# A nanobody interface with UPF0225 protein A5662_02430

The target is UPF0225 protein A5662_02430, from Actinomycetes. The site considered here joins a strand near its C-terminus to a largely aromatic patch and a neighbouring loop.

Target sequence: MSATDECPCGSGEQFGRCCLPLHAGERQAATAEELMRSRYSAYAVGDLDYVWRTWHPRTRPETLNPSDDVWTGLEILDAVAGQPDDDMGVVEFRAHYRRNRRTGVVHERSRFAVRARRWLYVDGELFA

Starting nanobody (VHH) sequence: ELQLVESGGGLVQAGGSLTVSCAASGRTSIGSIMGWSRQAPGKERELVAGIFPMGLTFYADTVKGRFTISRDNAKNTLYLQMNSLKPEDTAMYYCAAGRSLNDKDDVLYWGQGTQVTVSG

A model of the two together, with the target as the first chain:
Amino acid sequence: MSATDECPCGSGEQFGRCCLPLHAGERQAATAEELMRSRYSAYAVGDLDYVWRTWHPRTRPETLNPSDDVWTGLEILDAVAGQPDDDMGVVEFRAHYRRNRRTGVVHERSRFAVRARRWLYVDGELFA
Amino acid sequence: ELQLVESGGGLVQAGGSLTVSCAASGRTSIGSIMGWSRQAPGKERELVAGIFPMGLTFYADTVKGRFTISRDNAKNTLYLQMNSLKPEDTAMYYCAAGRSLNDKDDVLYWGQGTQVTVSG
């Protein structure tokens, strides 16, 4: 993934001007939605360290193993709270993937919280 | 309401393999994580493996490299492939779903369990 490629999160911006600075630690997500988009991009480019670092300590596993899924698109369905002045937020999304020759979707309504002035993923509900 | 039903348990010789599965049914969400815990006689229930919606997995050190968790989202079925089984793996294996599996209180749904017995 090059910095001049379109960002996987679907913002329409270049990766280097969208999610890459967050992955590099140059800035923090300002909203729950921005965190969610940056985490999706991290899944898409294989940056599991970013996924782990932005996961709330109370809910994250000690270690993570990757999946074989190839992430092919993101749709934001709803966002509740999660603004810069909030301490909690919810983002509902669909993440599209390919596994072998099959396509699939993850539909999740995810909770986010602020801890030490950083947005973190807490957990969510998976829908069929 | 989500219901979890395990199957596939049985008696197997040490060194053998076994797959247990967990069928999930119901119209509601299943939480963000599914996984397997086990309880051996006289011991506390322990987390074995988990899988997240985005496909990331984790394993207890005691089973790493021998067990593989997977999920078929189209069938709402969770699998645990257990290879190189040891007598120490003898336990009741429980399917679990919830927001987190790190704390038993965060588990929202448990199955009734399927017995795995490893002899020899």

All structures and outcomes are computed rather than measured, so a change in binding means a change in how favourably a model judges the predicted interface. Numbering is sequential along each chain, not by an antibody scheme.

In the starting model, the binder's CDR1 lies along the target's C-terminal strand, forming backbone hydrogen bonds with Gly124 and Leu126. In CDR2, Phe52 rests against target Trp55 and Pro61, Met54 sits among target Tyr43, Trp71, Ala95 and Val106, and Leu56 meets target Tyr43, Leu48, Leu64 and Pro66. From CDR3, Arg99 reaches the target's acidic Asp123 and Glu125.

## The CDR2 and CDR3 surfaces

Trial 1 combines M54Q and F58H in CDR2, and comes out behind the starting design in the prediction. Gln54 stays against target Tyr43 and Trp71 and hydrogen-bonds to Tyr43 and Ser67, but gives up methionine's packing with Ala95 and Val106. His58 keeps the contact with target Pro61 and adds hydrogen bonds to Thr63. The new polar contacts may not repay the lost nonpolar ones, although neither mutation is tested alone.

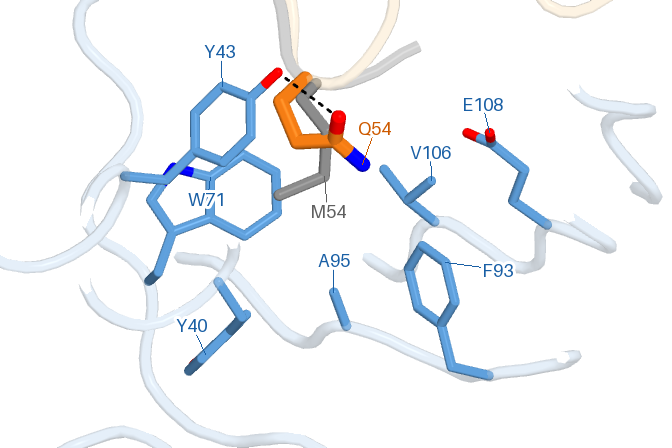
M54Q among target Tyr43, Trp71, Ala95 and Val106, with the old side chain in gray, the new one in orange and target residues in blue. The close-ups each come from a single predicted structure, whose polar contacts are dashed; the text follows the consensus of the predictions, so the two can differ.

Trial 2, R99N in CDR3, leaves the prediction about level. Asparagine still lies against target Asp123, but lacks arginine's salt bridges to Asp123 and Glu125. The mutation also removes a positive charge from beside target Arg111, so lost attraction and relieved repulsion may roughly cancel.

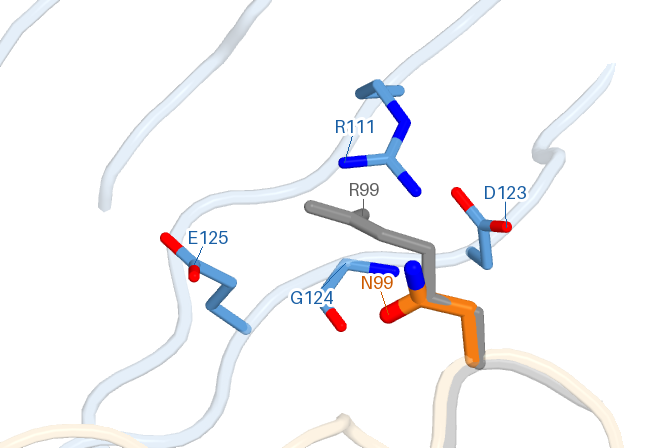
R99N beside target Arg111, Asp123 and Glu125.

With F52H in CDR2, trial 3 is predicted to do about as well as the start, which remains the best design so far. Histidine retains the packing against target Trp55 and exchanges the Pro61 contact for a hydrogen bond to Tyr121. A more polar ring therefore seems acceptable here.

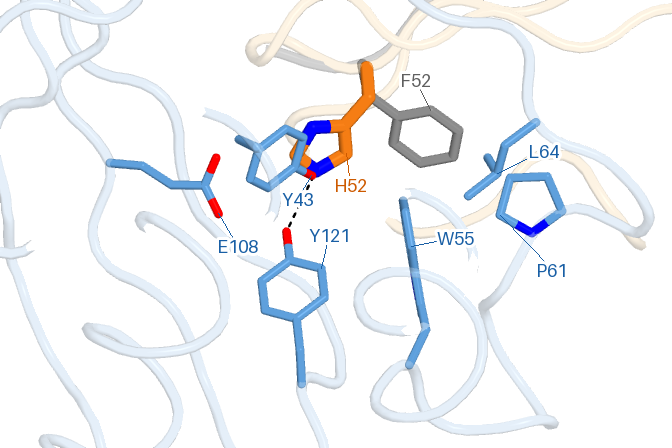
F52H with target Trp55, Pro61 and Tyr121.

Trial 4 introduces G98A in CDR3 and comes out ahead in the prediction, so the alanine is carried forward. Neither residue makes a persistent contact with the target. Elsewhere, binder Ser100 gains packing against target Thr59, binder Asn102 bonds to the backbone of target Arg58, and binder Phe52 reaches target Leu64, while binder Phe58 loses its packing with target Pro61. Alanine allows fewer backbone conformations than glycine and may steady CDR3 in a useful shape.

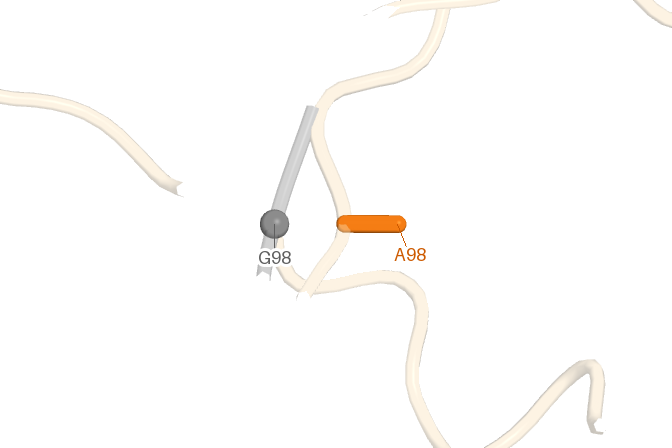
G98A, with no target residue near enough to be drawn.

In trial 5, F58V in CDR2 moves ahead of the best design so far in the prediction and is kept alongside G98A. Phenylalanine only grazes target Thr63 and Asn65, and valine is similarly peripheral, brushing these residues and Pro61. Binder Phe52 loses its contact with target Leu64. The large ring at position 58 appears dispensable, but the contacts do not explain the gain.

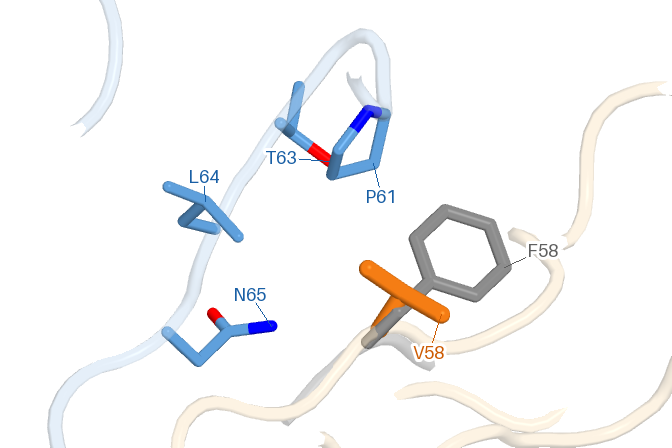
F58V near target Pro61, Thr63 and Asn65.

Trial 6 tests R99K, and the prediction is essentially unchanged, so arginine stays. Lysine remains close to the like charge of target Arg111 without reproducing the salt bridge to Asp123. As with asparagine earlier, losing that bridge has little apparent cost in this background.

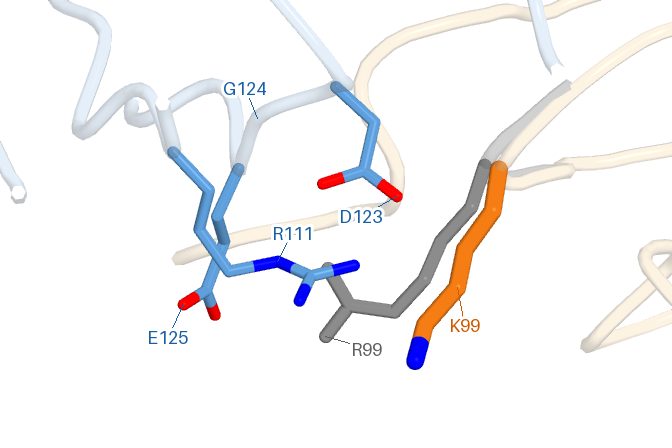
R99K near target Arg111 and Asp123.

F52P, in trial 7, falls far behind in the prediction. Proline touches target Trp55 but not Pro61, and a salt bridge between binder Asp106 and target Arg58 disappears. Histidine also loses Pro61 without penalty, so that contact alone is an unlikely cause. More plausibly, proline cannot offer a flat aromatic face, and its constrained backbone may disturb CDR2.

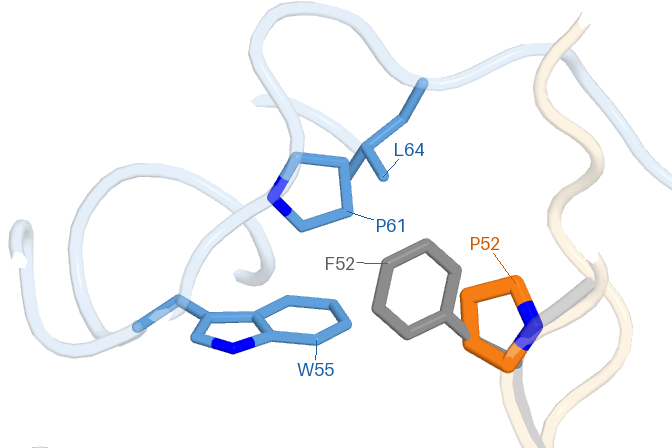
F52P with target Trp55, Pro61 and Leu64.

## CDR1 and CDR2, from the strand to the aromatic patch

Trial 8 pairs G31V in CDR1 with L56Q in CDR2 and comes out ahead in the prediction; both mutations join the best design so far. Position 31 makes only glancing contact before and after. Gln56 preserves leucine's packing with target Tyr43, Leu48 and Leu64, and lies against Asn65 in place of Pro66. Its methylene groups and amide tip may suit this boundary between nonpolar side chains and a polar loop residue. Binder Ser32 also gains hydrogen bonds to target Glu108 and the Glu125 backbone, and binder Phe52 regains target Leu64. The improvement cannot be assigned to either mutation alone.

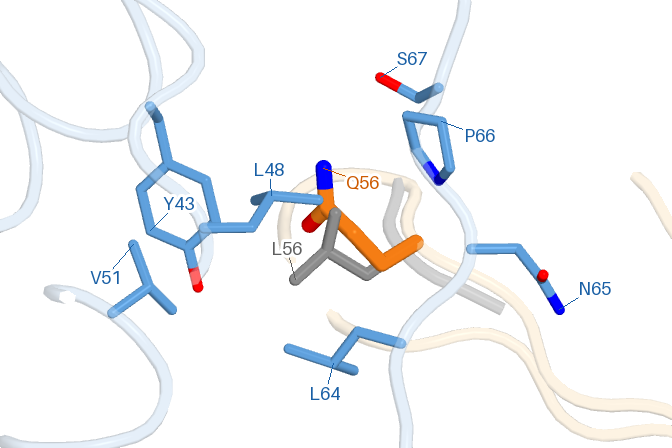
L56Q among target Tyr43, Leu48, Leu64, Asn65 and Pro66.

Trial 9 makes S32A in CDR1 and P53A in CDR2, with a predicted result on a par with the best design so far, and neither is adopted. Ala32 loses the hydrogen bonds of the serine hydroxyl but keeps its backbone pairing and packing with target Gly124. Ala53 still touches target Leu126, though no longer Glu108. Small residues seem to be tolerated at both positions, and the backbone pairing may matter more than the hydroxyl.

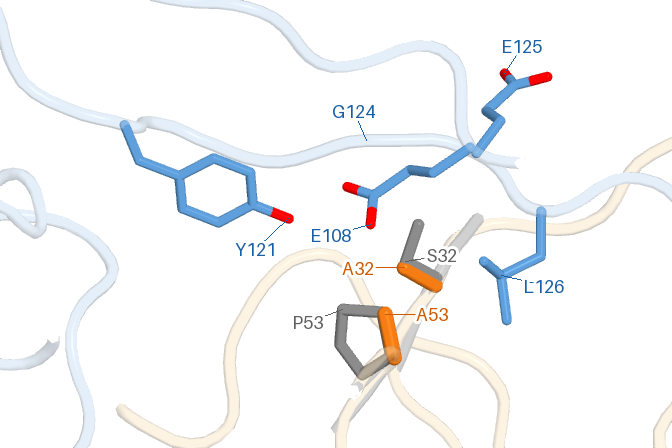
S32A and P53A beside target Glu108, Gly124, Glu125 and Leu126.

The prediction places trial 10, S29T in CDR1, behind the best design so far. Serine hydrogen-bonds to target Glu125 and rests against Phe127. Threonine keeps Phe127 and adds Leu126, but loses the hydrogen bond. Its extra methyl group may turn the hydroxyl away from the carboxylate, which would make even this conservative change costly.

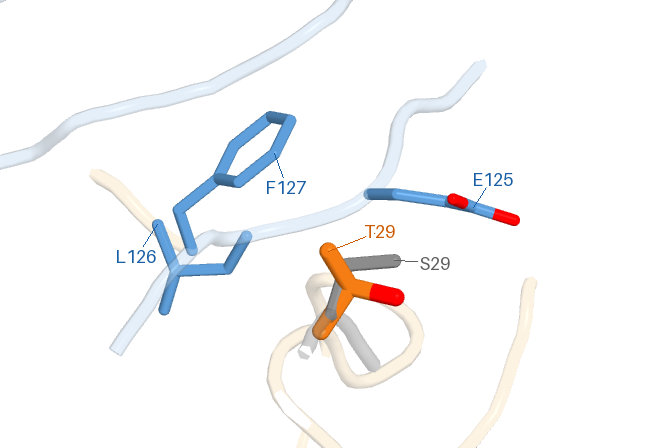
S29T next to target Glu125, Leu126 and Phe127.

Trial 11 brings P53K into CDR2 and trails by a wide margin in the prediction. Lysine forms a salt bridge with target Glu108 and a hydrogen bond with Tyr121, but it loses proline's contact with Leu126 and approaches the target's positive Arg39. Binder Ser32 also loses its packing with target Gly124 and its bond to the Glu125 backbone. Since alanine is tolerated in trial 9, lysine's length and charge are likelier causes than the absence of proline.

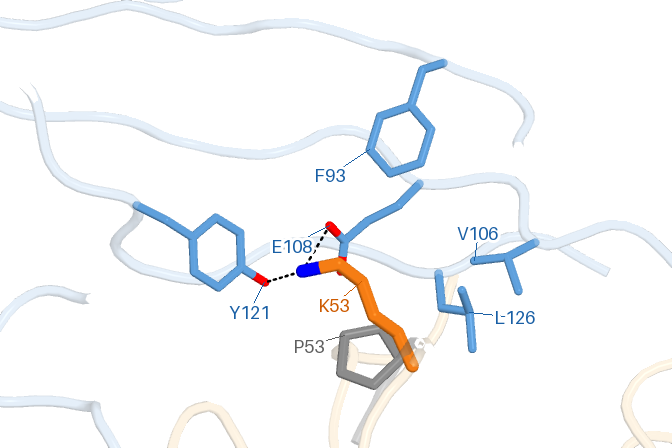
P53K with target Glu108, Tyr121 and Leu126.

For F52S, in trial 12, the prediction puts the variant far behind. Phenylalanine packs against target Trp55, Pro61 and Leu64, whereas serine scarcely reaches Trp55. Binder Ser32 loses its bonds to target Glu108 and Glu125, and binder Pro53 its contact with target Leu126. Taken with histidine and proline, this suggests that position 52 needs an aromatic ring to fill the space beside target Trp55.

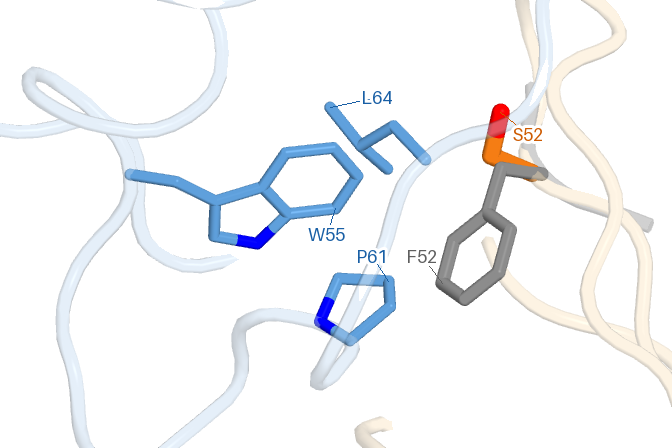
F52S facing target Trp55, Pro61 and Leu64.

Trial 13, S29W, comes out far behind in the prediction. Tryptophan lies against target Glu125 and Phe127 without making serine's hydrogen bond, and binder Pro53 loses its packing with target Leu126. The penalty exceeds that for threonine, which suggests that bulk adds to the cost of the missing bond.

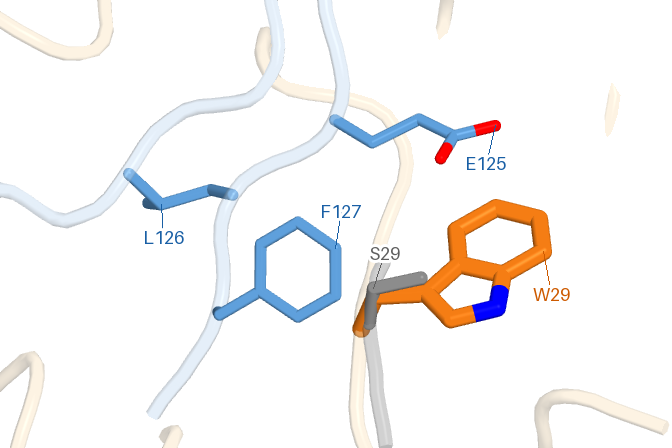
S29W beside target Glu125, Leu126 and Phe127.

In trial 14, R27Y in CDR1 makes no appreciable difference to the prediction and is not retained. Arginine only skims target Glu125, while tyrosine packs against the terminal Ala128. Binder Thr28 gains a backbone hydrogen bond with that residue and packing with target Phe127, although binder Ser32 loses its bond to the target Glu125 backbone. Extending contact towards the end of the chain brings no evident net benefit.

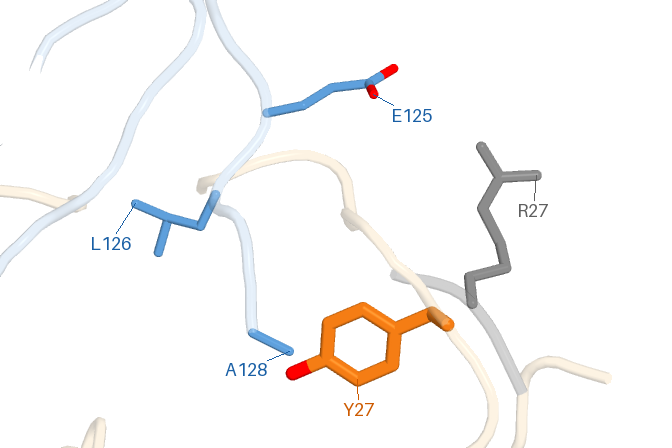
R27Y near target Glu125, Leu126 and Ala128.

Trial 15 combines S29F with Q56L and drops behind in the prediction. Phe29 packs against target Glu125 and Phe127 but, like threonine and tryptophan, makes no hydrogen bond to Glu125. Leu56 returns to target Pro66 in place of Asn65, and the contacts that binder Ser32 and Phe52 gain in trial 8 disappear. This hints that Gln56 supports those contacts, though the change at position 29 could account for the outcome by itself.

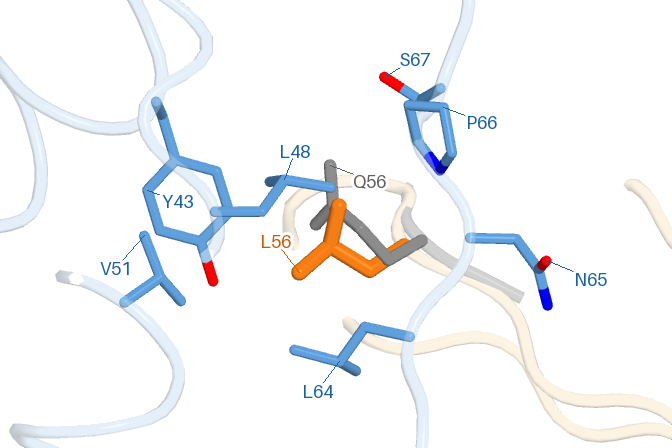
Q56L among target Tyr43, Leu48, Leu64, Asn65 and Pro66.

With Q56S alone, trial 16 comes out behind in the prediction. Serine retains target Leu64 but loses Tyr43, Leu48 and Asn65, and binder Ser32 again loses its bonds to target Glu108 and Glu125. Polarity alone does not seem sufficient: the position appears to need the reach that glutamine and leucine both provide.

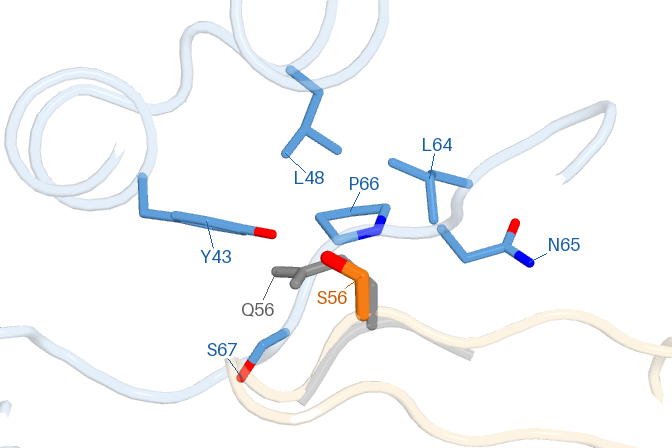
Q56S with target Tyr43, Leu48, Leu64 and Asn65.

## The acidic residues of the target's strands

Trial 17 places S32D in CDR1, and the variant lags in the prediction. Aspartate keeps the hydrogen bonds to the target backbone at Gly124 and Glu125 and adds one to Tyr121. However, it puts a negative charge beside target Glu108, where serine offers a hydrogen bond. Because neutral alanine is tolerated without that bond, repulsion is the more plausible explanation.

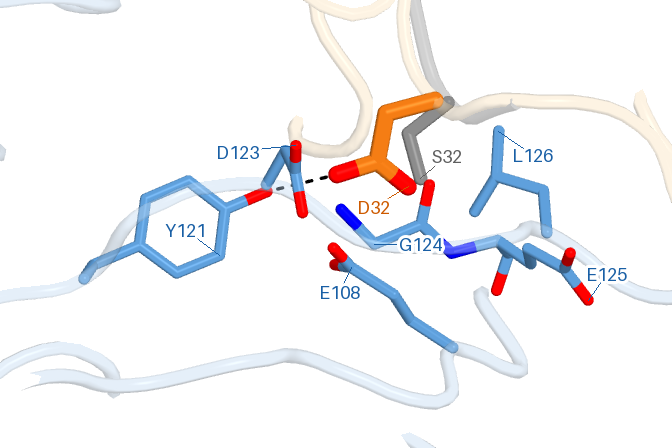
S32D beside target Glu108, Tyr121, Gly124 and Glu125.

Trial 18 applies R99K to the design that now carries Val31 and Gln56, and comes out behind in the prediction. Lysine loses both the salt bridge and the packing with target Asp123 while staying near Arg111, and a salt bridge appears between binder Arg27 and target Glu125. The same mutation is neutral in trial 6, where arginine has no packing with Asp123 to lose, and the neutral asparagine of trial 2 preserves that packing. The value of arginine may therefore depend on how closely the rest of the binder seats it against the target.

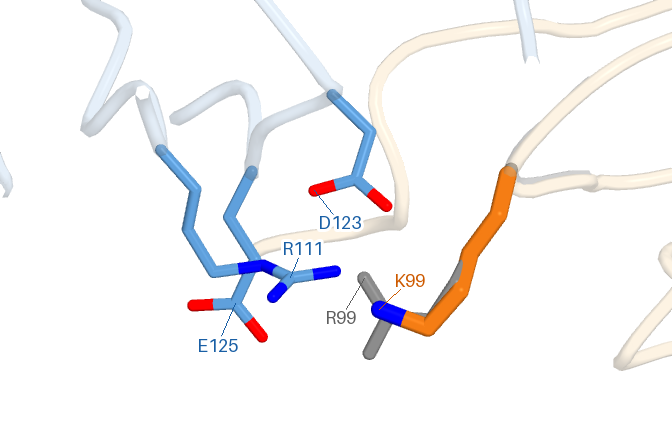
R99K with target Arg111, Asp123 and Glu125.

## The interface as a whole

The best design overall is that of trial 8, which carries G31V, L56Q, F58V and G98A. It comes out far ahead of the start in the prediction, and its interface is modelled with confidence.

Final sequence: ELQLVESGGGLVQAGGSLTVSCAASGRTSIVSIMGWSRQAPGKERELVAGIFPMGQTVYADTVKGRFTISRDNAKNTLYLQMNSLKPEDTAMYYCAAARSLNDKDDVLYWGQGTQVTVSG

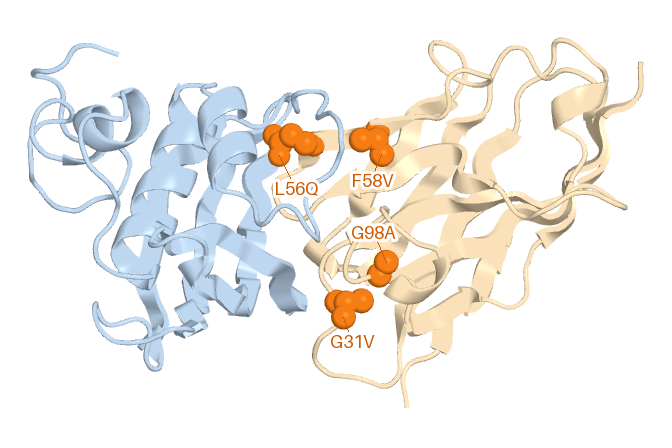
The whole final complex, with the target in pale blue, the binder in pale orange and the side chains that differ from the start as orange spheres.

Along the target's C-terminal strand, the predictions favour a CDR1 that pairs its backbone with Gly124 and Leu126. Binder position 29 does best with serine, which bonds to target Glu125, and position 32 with a small, uncharged residue.

In CDR2, they favour an aromatic ring at position 52 against target Trp55, a compact residue at 53, and a side chain at 56, such as glutamine, long enough to reach target Tyr43 and Leu48. Methionine at 54 fits its largely nonpolar pocket, although the evidence comes only from a paired mutation. Valine at 58 and, in CDR3, alanine at 98 are preferred despite making little or no direct contact. Arginine is a sound choice at 99, beside target Asp123.

The predictions argue against branched or bulky residues at binder position 29, a negative charge at 32, proline or serine at 52, a long positive side chain at 53, a short one at 56 and, in the final background, lysine at 99. They give no assurance that an added hydrogen bond or salt bridge will help when it costs existing packing or brings like charges together.